# Mutational analysis of a nanobody against a methyltransferase

The target is a methyltransferase from Alphaproteobacteria.

Target sequence: MQGDCTALLRGVATASIDLVVTDPPYVCRYRDRSGRSVANDHQDDWIAPAFRELYRVLKPDTFCVSFYGWSHVEKFMRAWKEAGFTPVGHIVWPKNYASRRGYTAARHEQAFLLAKGRPPRPLVPFDDVQPWAYTGNMLHPTQKAVGVIRPLIEAFSAPGAVVLDPFLGSGTTGVAAIASGRRFVGMELDPEHFAVAERRITRAAEERKAA

Starting nanobody sequence: QVQLVESGGGLVQAGGSLRLSCAVSGRISSINIVGWFRQAPGKEREFVAGIIWRRNSTYVADSAKGRFTISRDNAKNSVYLQMDSLKPEDTALYYCAAVPAGIILVDFSEDFFAYWGQGTQVTVSS

All structures and binding outcomes here are computed predictions, with no experimental measurements behind them.

1. The first candidate carries P100L and I104L in the binder's CDR3 loop, and its predicted binding is stronger than that of the starting design. L100 packs against target L8, which proline only grazed. L104 keeps the isoleucine's contacts with target L168, F194, A197, E198 and I201 and its backbone hydrogen bond to G186. Binder D111 also gains a backbone hydrogen bond to target A13 and contacts with A13 and S16. Neither mutation can be credited alone, and both enter the template, the best design so far, on which the next candidate is built.

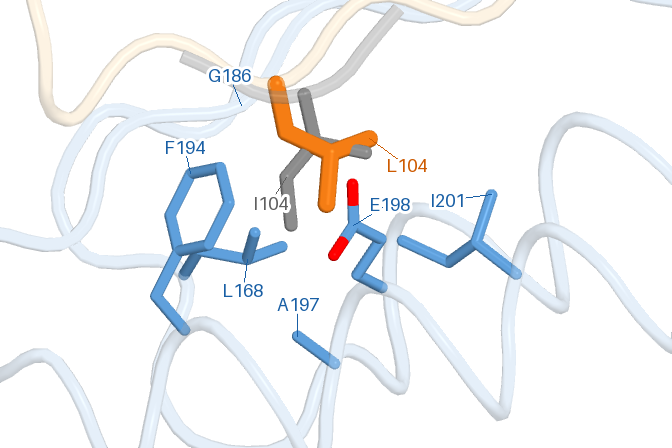
I104L with target L168, G186, F194, A197, E198 and I201, showing the old side chain in gray, the new one in orange and target residues in blue. Only one of the repeated predictions is pictured each time, with dashes for its possible hydrogen bonds; some don't hold up in repeat predictions, and the text doesn't count them.

2. For the CDR3 mutation V106T, predicted affinity improves. Valine touches target I178 and pairs its backbone with the strand residue F184. Threonine retains these interactions, packs against F184 and adds a hydrogen bond to its backbone, while binder L104 also reaches F184. Threonine has nearly the shape of valine but carries a hydroxyl, which probably lets it satisfy a backbone polar group without sacrificing packing. V106T joins the template.

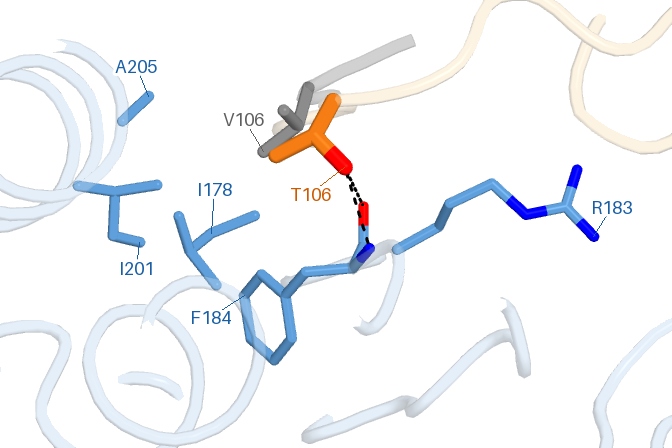
V106T with target I178, R183, F184, I201 and A205.

3. The candidate with R55H in CDR2 and L104R and F112R in CDR3 is predicted to bind far worse. In the template, R55 forms a salt bridge with target E198, L104 lies among target L168, F184, F194, E198 and I201, and F112 rests on target V12, I17 and V185. The candidate cannot be placed reliably, so its contacts are unknown. Putting charged arginines into largely hydrophobic sites is a plausible cause, though losing the salt bridge may contribute. The template is unchanged.

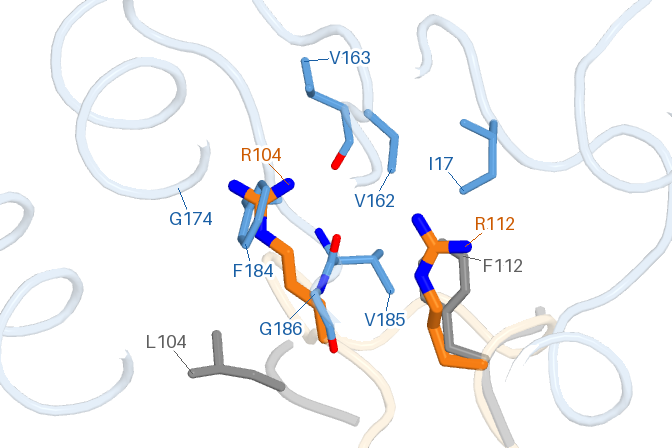
L104R and F112R overlaid on the template's pose, with target I17, V162, F184, V185 and G186.

4. The predicted outcome of I103Y and T106M, both in CDR3, is a large loss of binding. Y103 keeps the contacts with target L8 and M187 and adds a hydrogen bond to the L8 backbone. M106 touches target I178 and I201 but gives up threonine's hydrogen bonds to F184, and binder D111 separates from target A13 and S16. The larger side chains may push the loop off its backbone pairing, and neither is retained.

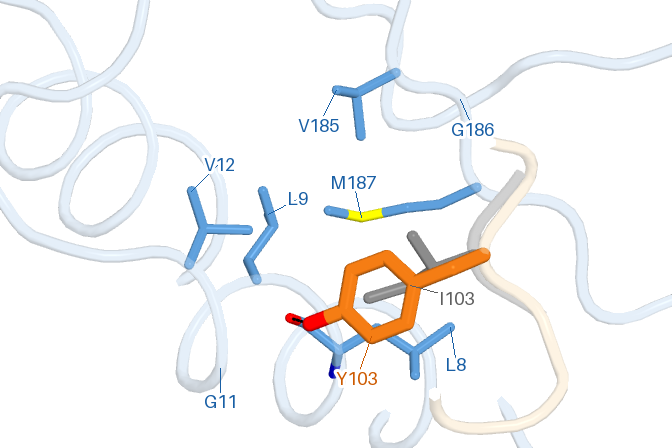
I103Y with target L8, G11, V12 and M187.

5. With G102Y, T106N and F112I in CDR3, affinity is expected to decrease sharply. Y102 keeps the backbone bond to target E188 and adds contact with L189, while N106 preserves the hydrogen bonds to target F184. I112 still touches target V185 but falls short of V12 and I17. Binder I103 also loses target L8, and L104 loses L168 and F184 while gaining A197. Poorer hydrophobic packing may explain the result, although no single mutation is isolated. All three are discarded.

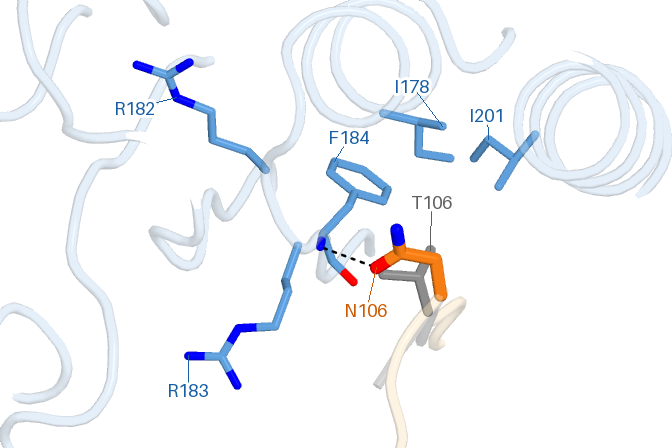
T106N with target I178, R182, R183, F184 and I201.

6. Upon the CDR3 mutations A101P and L105F, the complex is predicted to form much less readily. In the template, A101 lightly brushes target L8, and L105 lies against the target strand at V185. No dependable binding geometry emerges for the candidate. Proline could restrict the loop, or phenylalanine could be too bulky against the strand, but there are no contacts to settle the question. The template stands.

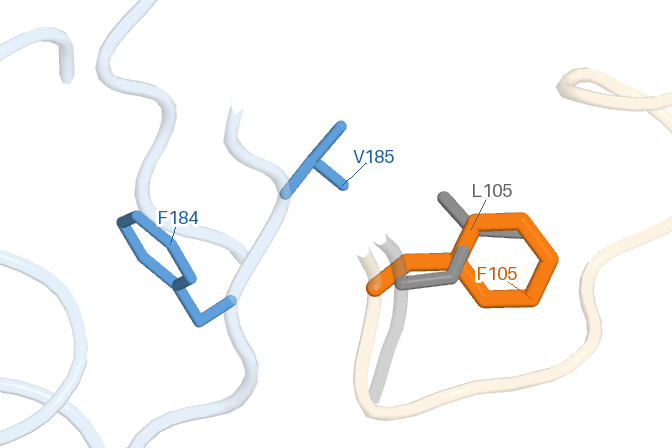
L105F with target F184 and V185.

7. The next candidate carries D111N in CDR3, and its computed binding is on par with that of the template. Asparagine, like aspartate, touches target loop residues A13 and S16 and forms a backbone hydrogen bond with A13. The negative charge therefore appears to matter little here. The template keeps D111.

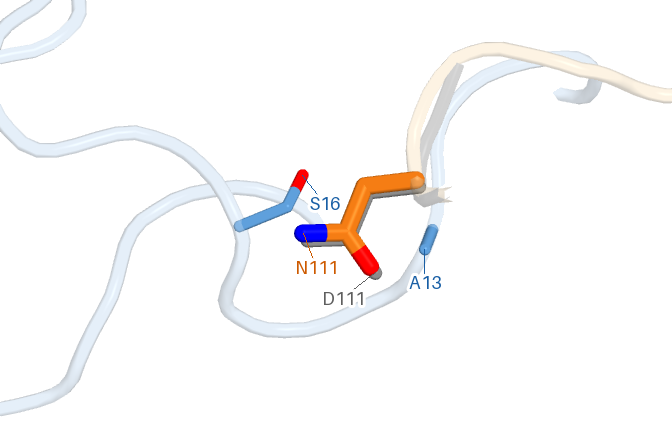
D111N with target A13 and S16.

8. For the candidate combining I103V, L105I and D111N in CDR3, modelled affinity improves. Each position keeps its target partners: L8 and M187 for V103, V185 for I105, and A13 and S16 for N111. Binder F112 additionally reaches target V162. Because D111N alone is neutral, the gain probably comes from one or both of the other mutations. Valine and isoleucine are beta-branched and favor an extended backbone, which may suit a segment running along a target strand, although position 103 was already beta-branched. All three mutations enter the template.

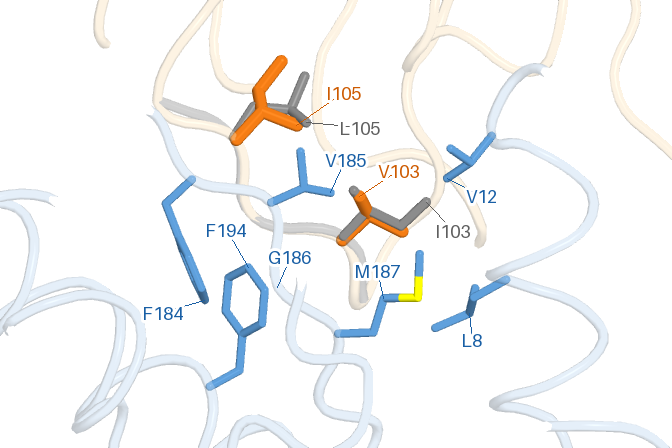
I103V and L105I with target L8, F184, V185, G186 and M187.

9. The candidate with L100F, A101F and A114T in CDR3 is expected to bind much worse. F100 and T114 keep the contacts with target L8 and G11, respectively. F101 reaches target P191 and F194, whereas alanine only skimmed L8, and binder F112 loses target V162. These contacts do not readily explain so large a drop. The mutations are set aside.

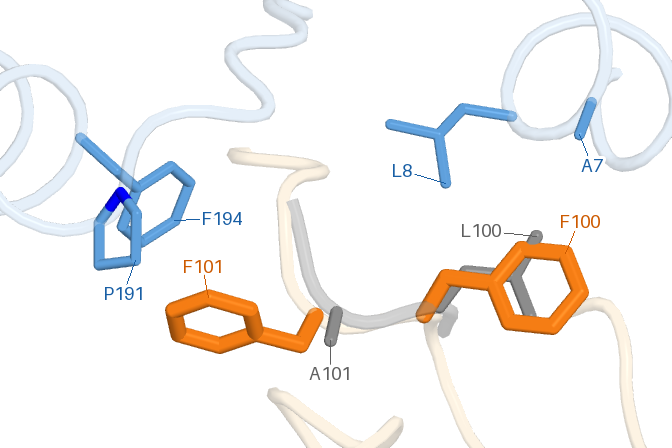
A101F and L100F with target A7, L8, P191 and F194.

10. The computed outcome of R55Q in CDR2 and G102P in CDR3 is a large loss of binding. Q55 trades the salt bridge to target E198 for a hydrogen bond and touches T202. P102 keeps the backbone bond to target E188 and presses against L8, E188 and L189. Meanwhile, binder L100 and V103 lose target L8, and N111 loses its backbone bond to target A13. Filling the space beside glycine may displace the loop, and removing the charge at 55 may add to the cost. Neither mutation is kept.

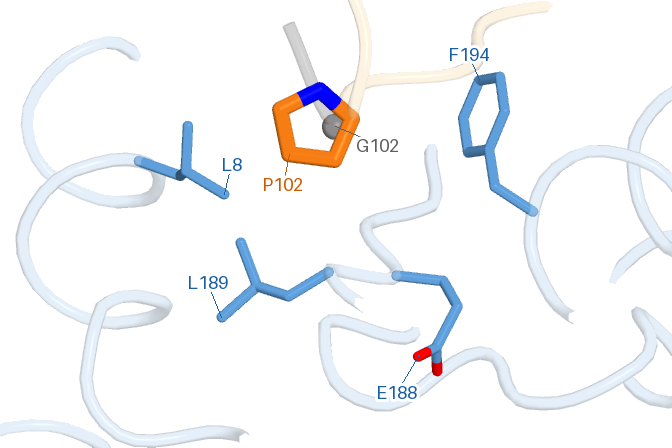
G102P with target L8, E188, L189 and F194.

11. With R55Y in CDR2 and V103L and L104Q in CDR3, affinity is predicted to fall steeply. Y55 touches target E198 and R199 and bonds to the A195 backbone, but cannot form the salt bridge. L103 loses target L8, and Q104 loses target F184 while placing a polar amide against F194 and I201. Binder T106 no longer packs against F184, and N111 loses its bond to target A13 and contact with S16. New hydrogen bonds from binder N32 and S57 to target E198 and E206, respectively, apparently do not compensate. The template is retained.

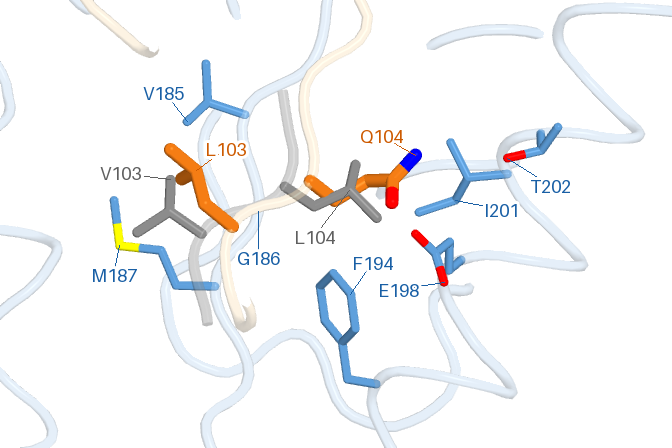
L104Q and V103L with target G186, M187, F194, E198 and I201.

12. Upon L100V, D107N and N111S in CDR3, the modelled complex forms less readily. V100 still touches target L8. N107 stays against target R183 but lacks aspartate's salt bridge, and S111 keeps the backbone bond to target A13 while losing the packing against A13 and S16. Either loss could account for the decline, and the candidate is dropped.

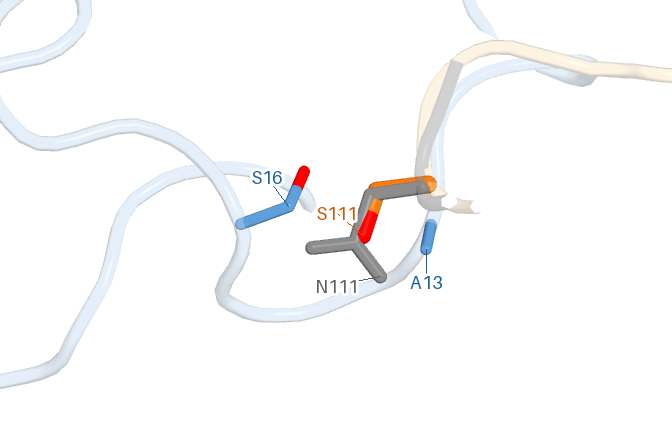
N111S with target A13 and S16.

13. This candidate carries L104F in CDR3, and its predicted binding is about equal to that of the template. Like leucine, phenylalanine contacts target F184, F194, E198 and I201 and maintains the backbone bond to G186. The site seems to accept a larger hydrophobic side chain without rewarding it. L104 stays in the template.

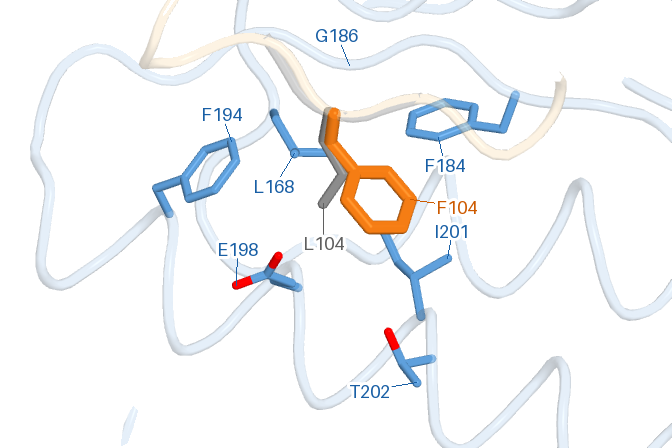
L104F with target L168, F184, G186, F194, E198 and I201.

14. For the candidate with R55H in CDR2 and V103Y and A114N in CDR3, computed affinity declines sharply. H55 loses the salt bridge and scarcely reaches target E198, and N114 makes only marginal contact with target G11, where alanine sat closely. Y103 keeps target L8 and M187 and adds hydrogen bonds to the L8 and G11 backbones. However, binder L100 and T106 lose their packing against target L8 and F184, and N111 loses its bond to target A13. As in candidate 4, tyrosine at 103 accompanies disruption elsewhere in the loop, suggesting crowding without proving it. Nothing is carried forward.

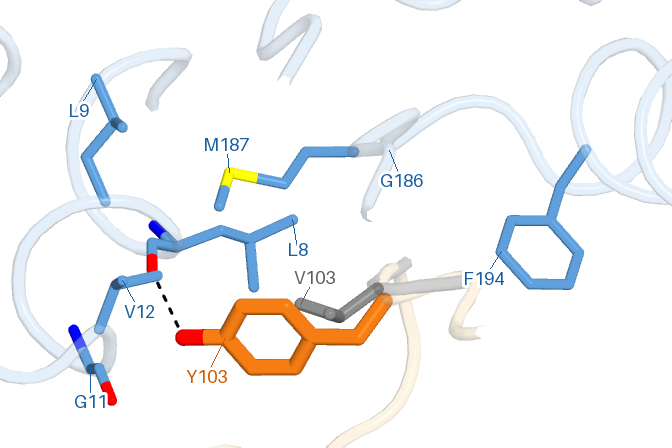
V103Y with target L8, G11, V12 and M187.

15. The candidate with L100V and L104N in CDR3 is predicted to bind far worse. The template's leucines contact target L8 and the site around F184, F194 and I201, respectively, but the candidate has no reliable placement for comparison. Since V100 preserves the L8 contact in candidate 12, the short, polar asparagine at 104 is the likelier cause. Both leucines remain.

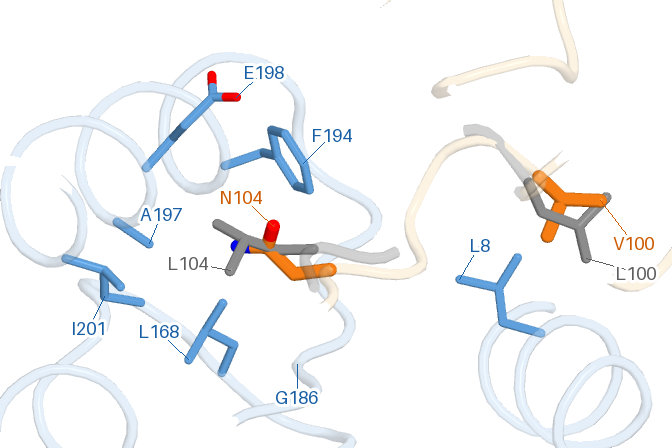
L104N and L100V overlaid on the template's pose, with target L8, L168, F194, E198 and I201.

16. The expected outcome of G102V and L104I in CDR3 is a large loss of binding. V102 keeps the backbone bond to target E188 and adds packing against L8, E188 and L189, while I104 exchanges target F184 for A197. Binder V103, T106 and A114 lose their packing against target L8, F184 and G11, respectively. Isoleucine already occupies 104 in the starting design, and the changes at 102 resemble those with proline, so crowding there is plausible, though L104I may share the cost. The template is unchanged.

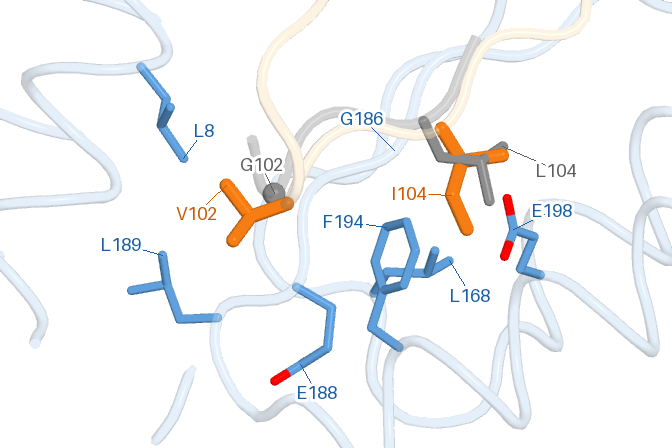
L104I and G102V with target L8, G186, E188, L189, F194 and E198.

17. With A101T and A114M in CDR3, affinity is expected to decrease. T101 only grazes target L8 and M114 rests on target G11, much as the alanines do. The larger side chains gain no new partners, and the contacts leave the decline unexplained. Neither mutation is adopted.

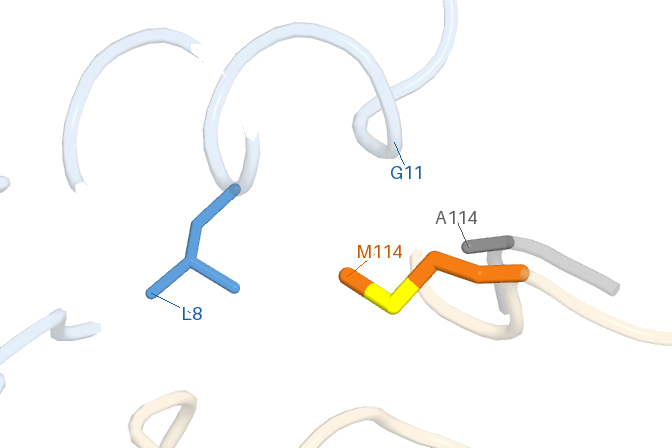
A114M with target L8 and G11.

The best design overall is candidate 8, which carries P100L, I103V, I104L, L105I, V106T and D111N. It is predicted to bind far better than the starting nanobody, and its interface is modelled with confidence.

Final nanobody sequence: QVQLVESGGGLVQAGGSLRLSCAVSGRISSINIVGWFRQAPGKEREFVAGIIWRRNSTYVADSAKGRFTISRDNAKNSVYLQMDSLKPEDTALYYCAAVLAGVLITDFSENFFAYWGQGTQVTVSS

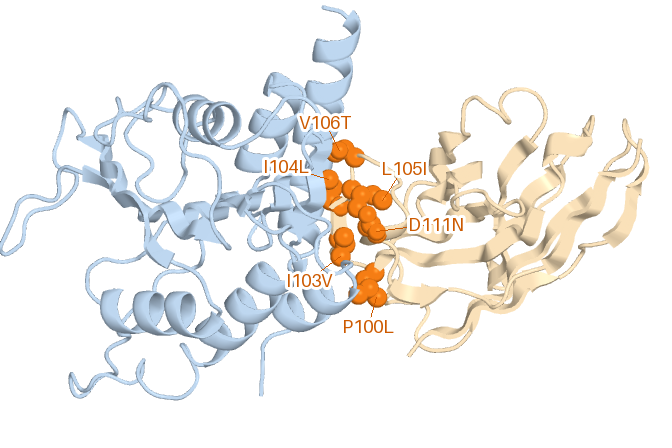
The final complex, with the target in pale blue, the binder in pale orange and side chains that differ from the start as orange spheres.

Against this target, the predictions favor a CDR3 that runs along the target strand, with binder positions 102, 104 and 106 forming backbone hydrogen bonds to target E188, G186 and F184. Binder position 104 suits leucine or phenylalanine, packed among target F184, F194 and I201. Threonine at 106 combines packing with an added hydrogen bond and is the only predicted gain traced to a single mutation. The favored binder residues around these are glycine at 102, valine at 103, isoleucine at 105 and leucine at 100, the last three covering target L8, M187 and V185.

Further along the binder, the predictions favor phenylalanine at 112 against target V12, I17, V162 and V185, aspartate or asparagine at 111 beside target A13 and S16, and alanine at 101 and 114. Binder R55 and D107 supply charges complementary to target E198 and R183. The changes to avoid, all inferred from combined mutations, are polar or charged residues at 104, replacement of G102 or F112, added bulk at 101, 103, 105, 106 or 114, and removal of either salt bridge. New side-chain contacts do not appear to make up for disturbed backbone pairing or hydrophobic packing.